Side-chain changes in a nanobody against a MazF family protein

The target is a MazF family transcriptional regulator from Thermococcus.

Target sequence: MSRRCEAPRGLRQWEVVLLEFPFSDSPKKKLRPVLVLSNSDFNRISNSVVVCQITSNLSSGFKEYNVFIEPGDVCLYGDAFMRPSLVKPYMVFSVSKREVRFKVGVLSEEKADEVKEKLKKLFD

Starting nanobody, numbered sequentially along the chain: QLQLVESGGGLVQAGGSLRLSCTASGSTGSMGWFRQGPGKEREFVAYIDRSGDITYYADSVKGRFTISRDNAKNTLYLQMNSLKSEDTAVYYCAAYRPSGLFPDVWGKGTRVTVSS

All structures and outcomes here are computed predictions, not measurements, and real binding may differ.

1. We begin with Leu101Ile and Phe102Leu in the binder. Leu101 rests on the target's Pro33, Ile54 and Met82, and the binder's Phe102 on target residues Leu18, Ala80, Phe81 and Val104. With both changes present, predicted binding appears greatly enhanced, and this becomes the current lead. Ile101 trades target Ile54 for Leu18 and keeps a backbone hydrogen bond to Arg83, while Leu102 settles against the target's Met82, Phe102 and Val104. The pair probably fits this hydrophobic patch better, though we cannot divide the credit.

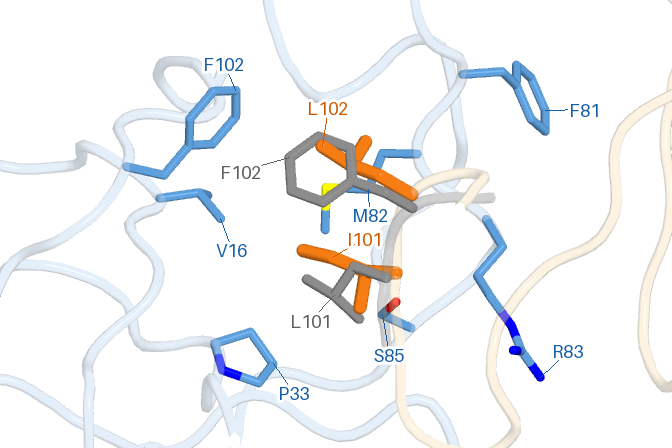
Leu101Ile and Phe102Leu, with old side chains in gray, new ones in orange, and target residues including Pro33, Phe81 and Met82 in blue. The close-ups each come from a single predicted structure, whose polar contacts are dashed; some don't hold up in repeat predictions, and the text doesn't count them.

2. Next come Tyr96Phe, Ile101Ala and Leu102Phe. The binder's Tyr96 lies against target Arg83 and hydrogen-bonds to the backbone of Phe81, while the other two fill the hydrophobic patch. According to the structural model, the combination sharply decreases binding, so we drop it. No reliable bound arrangement emerges. Losing a hydroxyl, shrinking one hydrophobic side chain and enlarging its neighbor could each contribute.

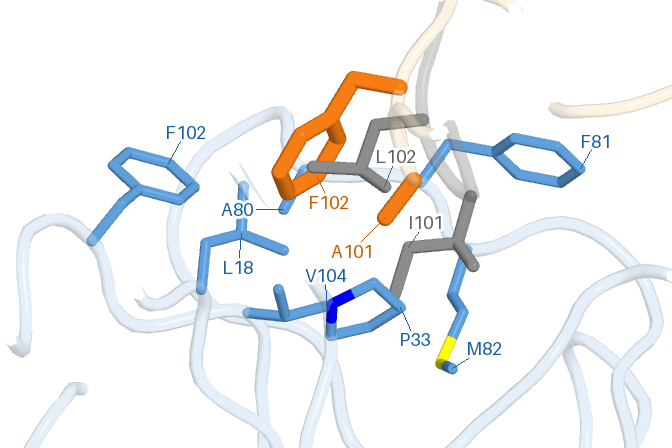
Ile101Ala and Leu102Phe beside the target's Leu18, Pro33, Met82 and Val104.

3. Consider Tyr56Leu, which replaces a ring touching the target's Pro71, Phe81 and Pro84. The short version: predicted binding is worse, and the current lead stays. Leucine reaches both prolines but misses Phe81, which also loses its contacts with the binder's Tyr47 and Tyr96. The ring may help hold several binder residues around that phenylalanine.

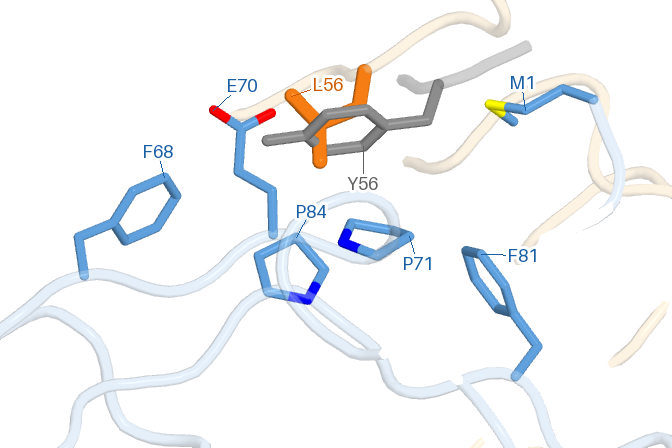
Tyr56Leu with the target's Pro71, Phe81 and Pro84.

4. This variant combines Ile54Thr, Tyr56Gly and Leu102Asn. The binder's Ile54 only grazes target Leu58 and Pro84, whereas Tyr56 covers target Pro71, Phe81 and Pro84, and Leu102 sits in the hydrophobic patch. Note that the trio is expected to weaken the complex severely, and it is set aside. The model cannot place this binder with confidence, plausibly because so much nonpolar surface disappears at once.

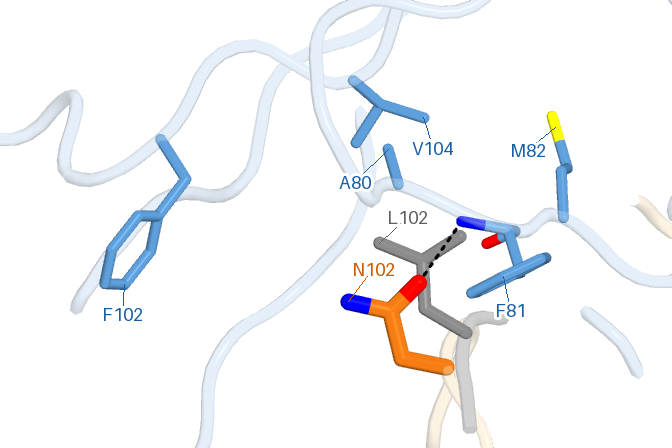
Leu102Asn among the target's Met82, Phe102 and Val104.

5. Now take Gly29Asp, at a binder position with no consistent target contact. Predicted binding by this variant surpasses that of the current lead, so we carry it forward. Asp29 forms a salt bridge with target Arg83. That added charge pairing probably explains the gain, even though the binder's Arg97 now lies near the similarly charged target Lys28.

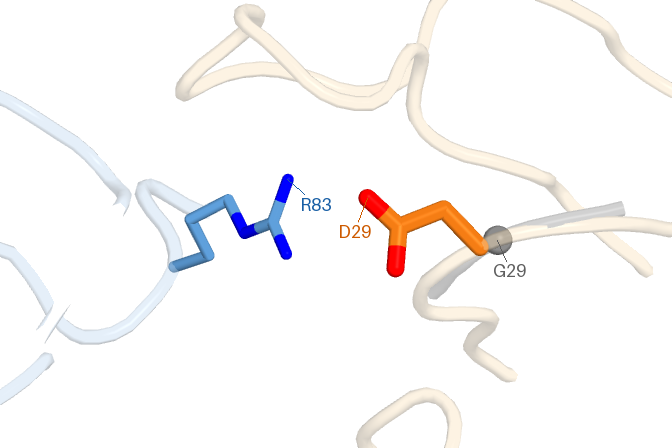
Gly29Asp and the target's Arg83.

6. We return to position 56 with Tyr56Val. In the current lead, the tyrosine hydrogen-bonds to target Glu70 and touches Pro71, Phe81 and Pro84. Grafting in valine greatly loosens the predicted grip, so tyrosine stays. Valine meets only Glu70 and Pro84, and the binder's Phe44 and Tyr47 both lose target Phe81. As with leucine, a smaller aliphatic group seems unable to support the aromatic cluster.

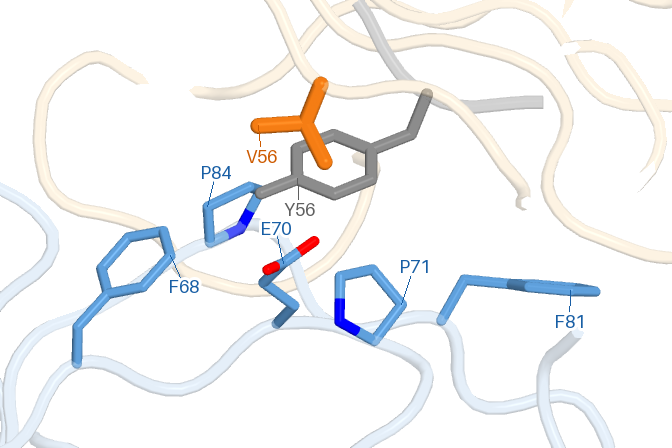
Tyr56Val near the target's Glu70, Pro71, Phe81 and Pro84.

7. Here we pair Asp29Tyr with Gly100Leu. Both old residues engage target Arg83, one by a salt bridge and the other through its backbone. In the presence of these changes, modelled binding appears much diminished, and neither is kept. Tyr29 finds no stable partner. Leu100 retains the backbone bond, but the binder's Pro98 loses its own to target Ser56. Both the missing charge and a disturbed loop may matter.

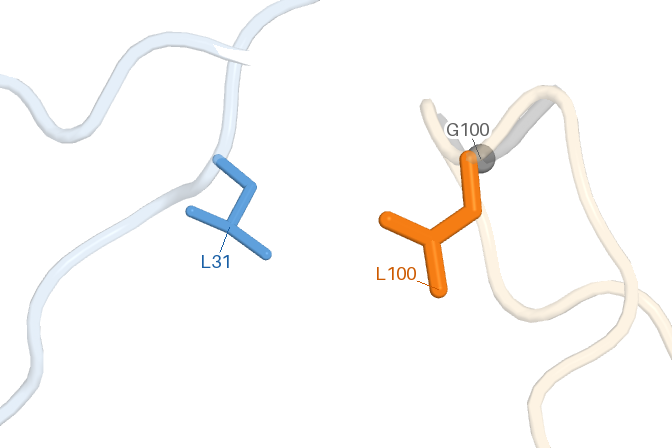
Gly100Leu beside the target's Leu31.

8. The next changes are Tyr47Trp and Pro98His. Tyr47 lies against the target's Phe81, Arg83 and Pro84, and the Pro98 backbone bonds to target Ser56. According to the model, the pair decreases binding substantially, and the current lead stands. The binder shifts: Trp47 misses Pro84, His98 touches target Leu31, and binder Glu41 loses its salt bridge to target Arg4. A bulkier ring or a less rigid loop could cause that movement.

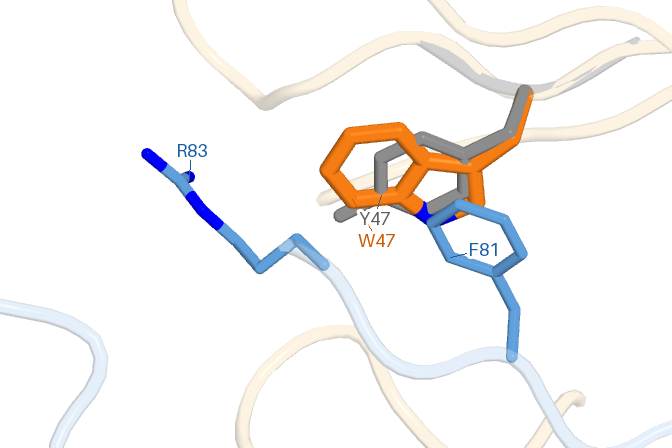
Tyr47Trp with the target's Phe81 and Arg83, the old binder superimposed on the new pose.

9. Tyr47Arg alters that same tyrosine alone, removing the ring that meets target Phe81, Arg83 and Pro84. In short, expect far worse binding, so we keep tyrosine. There is no dependable pose to inspect, but putting a positive charge beside target Arg83 while giving up aromatic packing is a plausible cause.

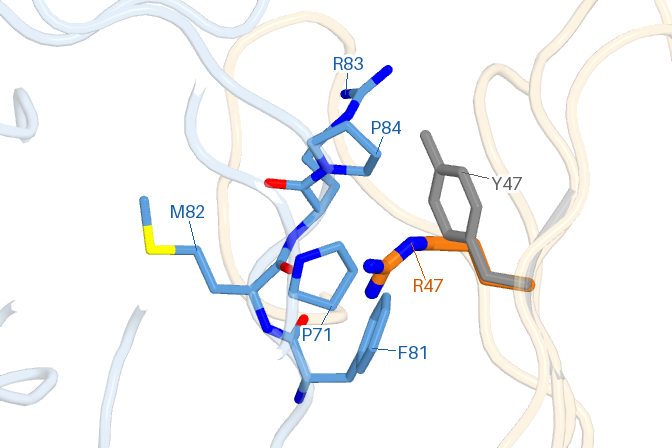
Tyr47Arg laid onto the earlier design's pose, near the target's Phe81, Arg83 and Pro84.

10. Ile101Leu and Leu102Phe restore the starting residues at these positions. Ile101 currently touches target Leu18, Pro33 and Met82, and Leu102 touches target Ala80, Met82, Phe102 and Val104. The reversal is expected to weaken the complex greatly, and is not adopted. Leu101 reaches target Ile54 and Ser56 but loses Leu18, while the new ring gains target Phe81 and loses target Phe102. Both pairs are hydrophobic, so shape seems to decide the matter.

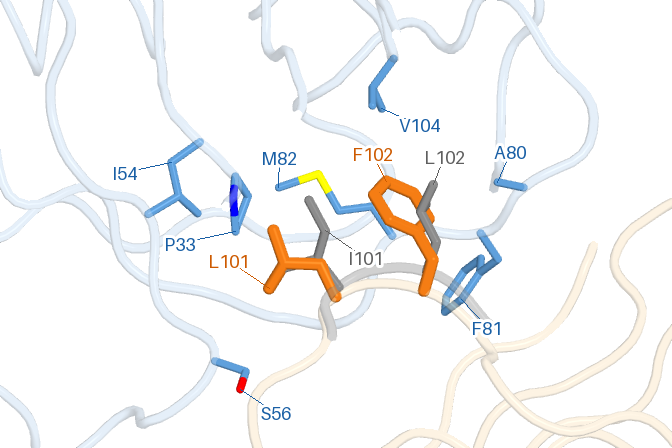
Ile101Leu and Leu102Phe against the target's Pro33, Ile54, Phe81 and Met82.

11. With Ser30Asp, we replace a serine that hydrogen-bonds to target Arg83. Computed binding by this variant resembles that of the current lead, which we retain. Asp30 rests against Arg83 and forms a salt bridge, while binder Tyr56 loses its hydrogen bond to target Glu70. Perhaps these offset each other, or a second acid adds little beside the binder's Asp29.

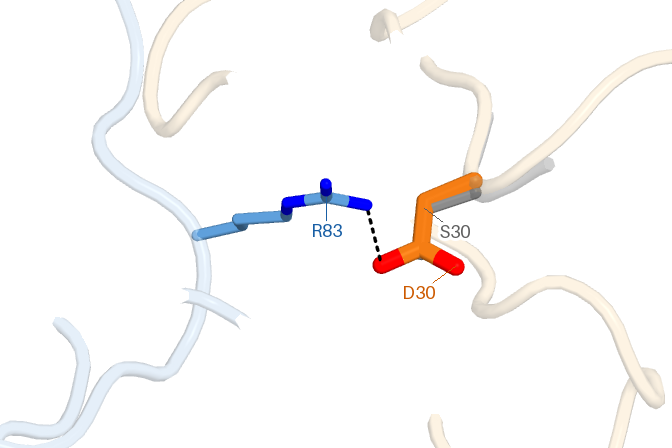
Ser30Asp and the target's Arg83.

12. Ile101Pro changes the residue lodged against target Leu18, Pro33 and Met82. Grafting it onto the current lead loosens the modelled grip considerably, so isoleucine remains. Proline still meets Pro33 and Met82 but not Leu18, and binder Pro98 loses its bond to target Ser56. The ring probably reaches less far and constrains the loop.

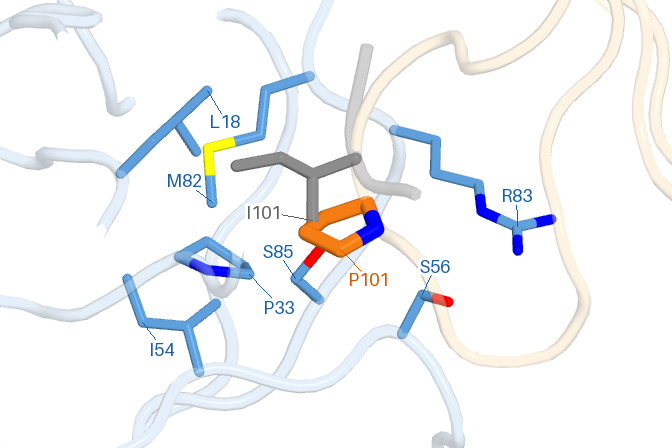
Ile101Pro with the target's Leu18, Pro33, Ser56 and Met82.

13. Now we try Tyr47Ile, again at the ring facing target Phe81, Arg83 and Pro84. With isoleucine present, predicted binding appears strongly diminished, and the change is discarded. The binder adopts a different pose, with Ile47 against target Leu58, Phe68 and Pro84. This suggests that tyrosine here helps set the binder's orientation.

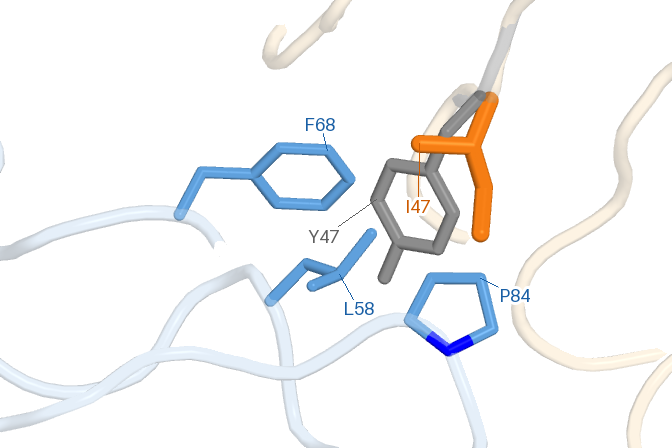
Tyr47Ile with the target's Leu58, Phe68 and Pro84, the old binder superimposed on the new pose.

14. This variant carries Ile54Phe, Ser99Arg and Ile101Phe. Binder Ile54 just brushes target Pro84, Ser99 skims target Lys30 and Ser56, and Ile101 occupies the hydrophobic patch. The structural model indicates a large decrease in binding, so the current lead holds. Phe54 meets Pro84, and Arg99 reaches target Ser56 and Asn57. Phe101 spreads across more of the patch but loses the backbone bond to target Arg83. That loss, or a positive charge near target Lys30 and Arg32, may outweigh the added contacts.

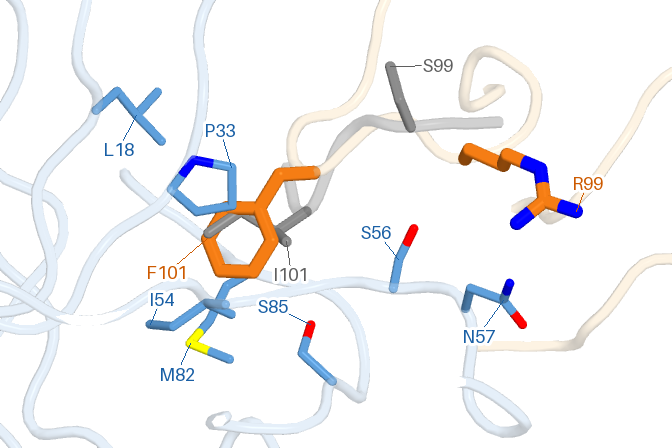
Ile101Phe and Ser99Arg among the target's Leu18, Pro33, Ser56, Asn57 and Met82.

15. Next we combine Ser30Asp, Ser99Glu and Gly100Ser. Ser30 and the Gly100 backbone hydrogen-bond to target Arg83, while Ser99 makes only glancing contact with target Lys30 and Ser56. Predicted binding surpasses that of the current lead, and all three are carried forward. Asp30 forms a salt bridge with Arg83, Glu99 forms one with target Arg32, and Ser100 keeps the backbone bond. Since Ser30Asp alone makes little difference, the Arg32 pairing is an attractive explanation, but no variant isolates it.

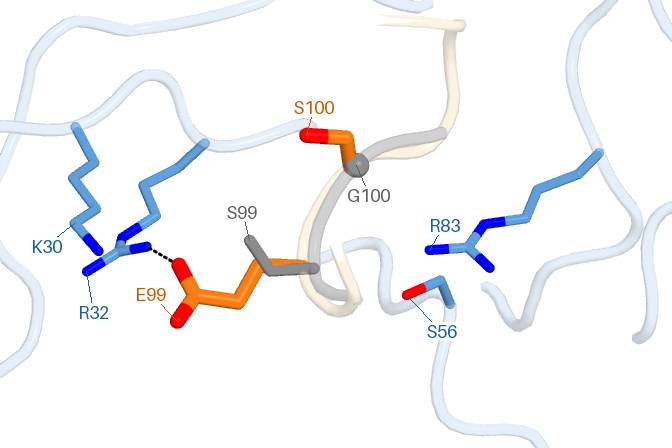
Ser99Glu and Gly100Ser near the target's Lys30, Arg32, Ser56 and Arg83.

16. Here is Leu102Phe by itself, replacing the leucine on target Ala80, Met82, Phe102 and Val104. The short version: much worse predicted binding, so leucine stays. The ring adds target Leu18 and Phe81 to those contacts, but the binder's Ile101, Tyr56 and Phe34 lose target Leu18, Phe81 and Ala80, respectively. It seems to gain its place by crowding out its neighbors.

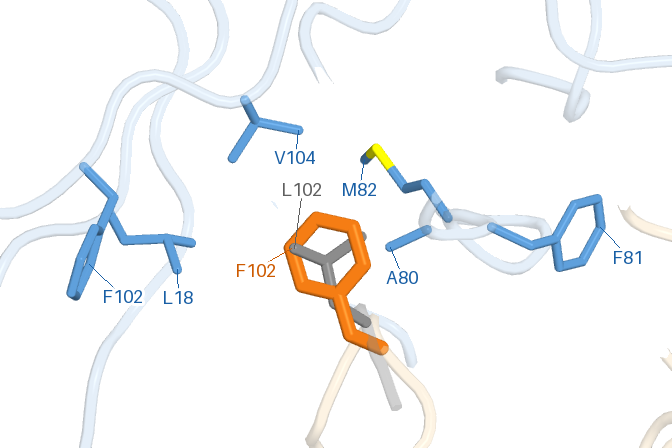
Leu102Phe among the target's Leu18, Ala80, Phe81 and Met82.

17. Consider Glu99Leu, Ile101Asn and Leu102Tyr. Glu99 pairs with target Arg32, and the other two both lean on target Met82 in the hydrophobic patch. Note that these changes are expected to weaken the complex drastically, and none is retained. No trustworthy pose results. Removing a salt bridge while pushing polar groups onto a nonpolar surface is a likely explanation.

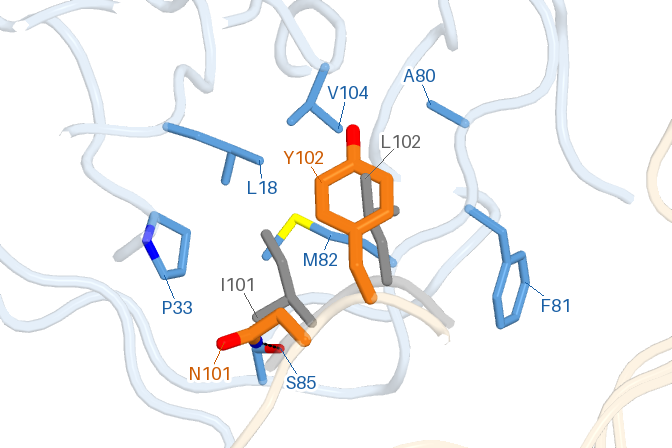
Ile101Asn and Leu102Tyr beside the target's Leu18, Pro33, Met82 and Val104.

18. We turn to Tyr56Phe, Glu99Gln and Ile101Trp. Tyr56 touches target Met1, Pro71, Phe81 and Pro84, Glu99 pairs with target Arg32, and Ile101 meets target Leu18, Pro33 and Met82. Predicted binding trails far behind that of the current lead, which stays. The binder's placement is too uncertain for contacts to explain this. Tryptophan may be too large, although the lost charge and hydroxyl could also count.

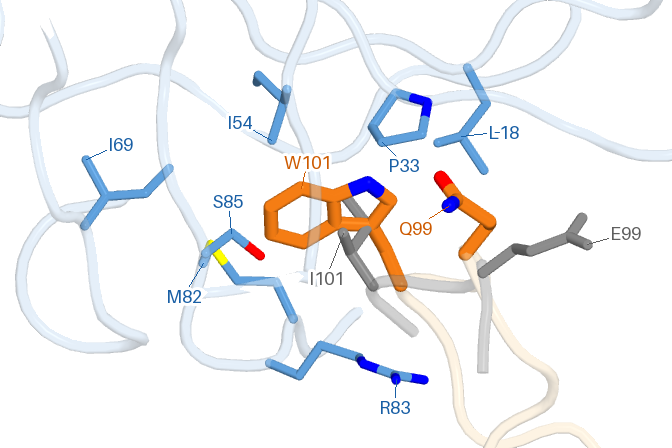
Ile101Trp and Glu99Gln with the target's Leu18, Pro33, Met82 and Arg83.

The best design overall is variant 15, which carries Gly29Asp, Ser30Asp, Ser99Glu, Gly100Ser, Leu101Ile and Phe102Leu. It is predicted to bind far better than the starting nanobody, with a confidently modelled interface.

Final sequence: QLQLVESGGGLVQAGGSLRLSCTASGSTDDMGWFRQGPGKEREFVAYIDRSGDITYYADSVKGRFTISRDNAKNTLYLQMNSLKSEDTAVYYCAAYRPESILPDVWGKGTRVTVSS

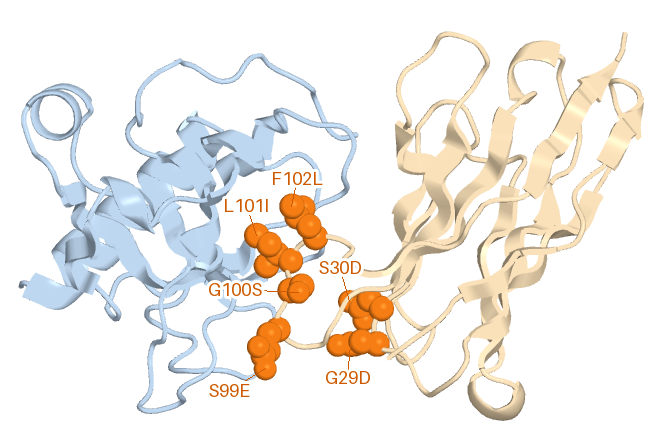
The whole final complex, with the target in pale blue, the binder in pale orange, and side chains that differ from the start as orange spheres.

So what does this target want? On the hydrophobic patch around its Leu18, Pro33, Met82 and Val104, the predictions favor medium-sized aliphatic side chains: isoleucine at binder position 101 together with leucine at 102. Around target Phe81 and Pro84, they favor tyrosines at 47 and 56, in an aromatic cluster with the binder's Phe34, Phe44 and Tyr96.

They also favor acids facing the target's arginines. Binder Asp29 opposite Arg83 has the clearest support, Glu99 opposite Arg32 is supported only in combination, and Asp30 alone is about neutral. The binder loop spanning 97 to 101 adds backbone hydrogen bonds to target Arg83 and Ser56 that appear worth preserving.

The predictions argue against phenylalanine at binder position 102, proline at 101, smaller aliphatic residues at 56, and arginine or isoleucine at 47. Combinations that put tiny, polar or aromatic residues at 101 also fare poorly. In these models, a side chain that fits alongside its neighbors tends to do better than one that simply touches more of the target.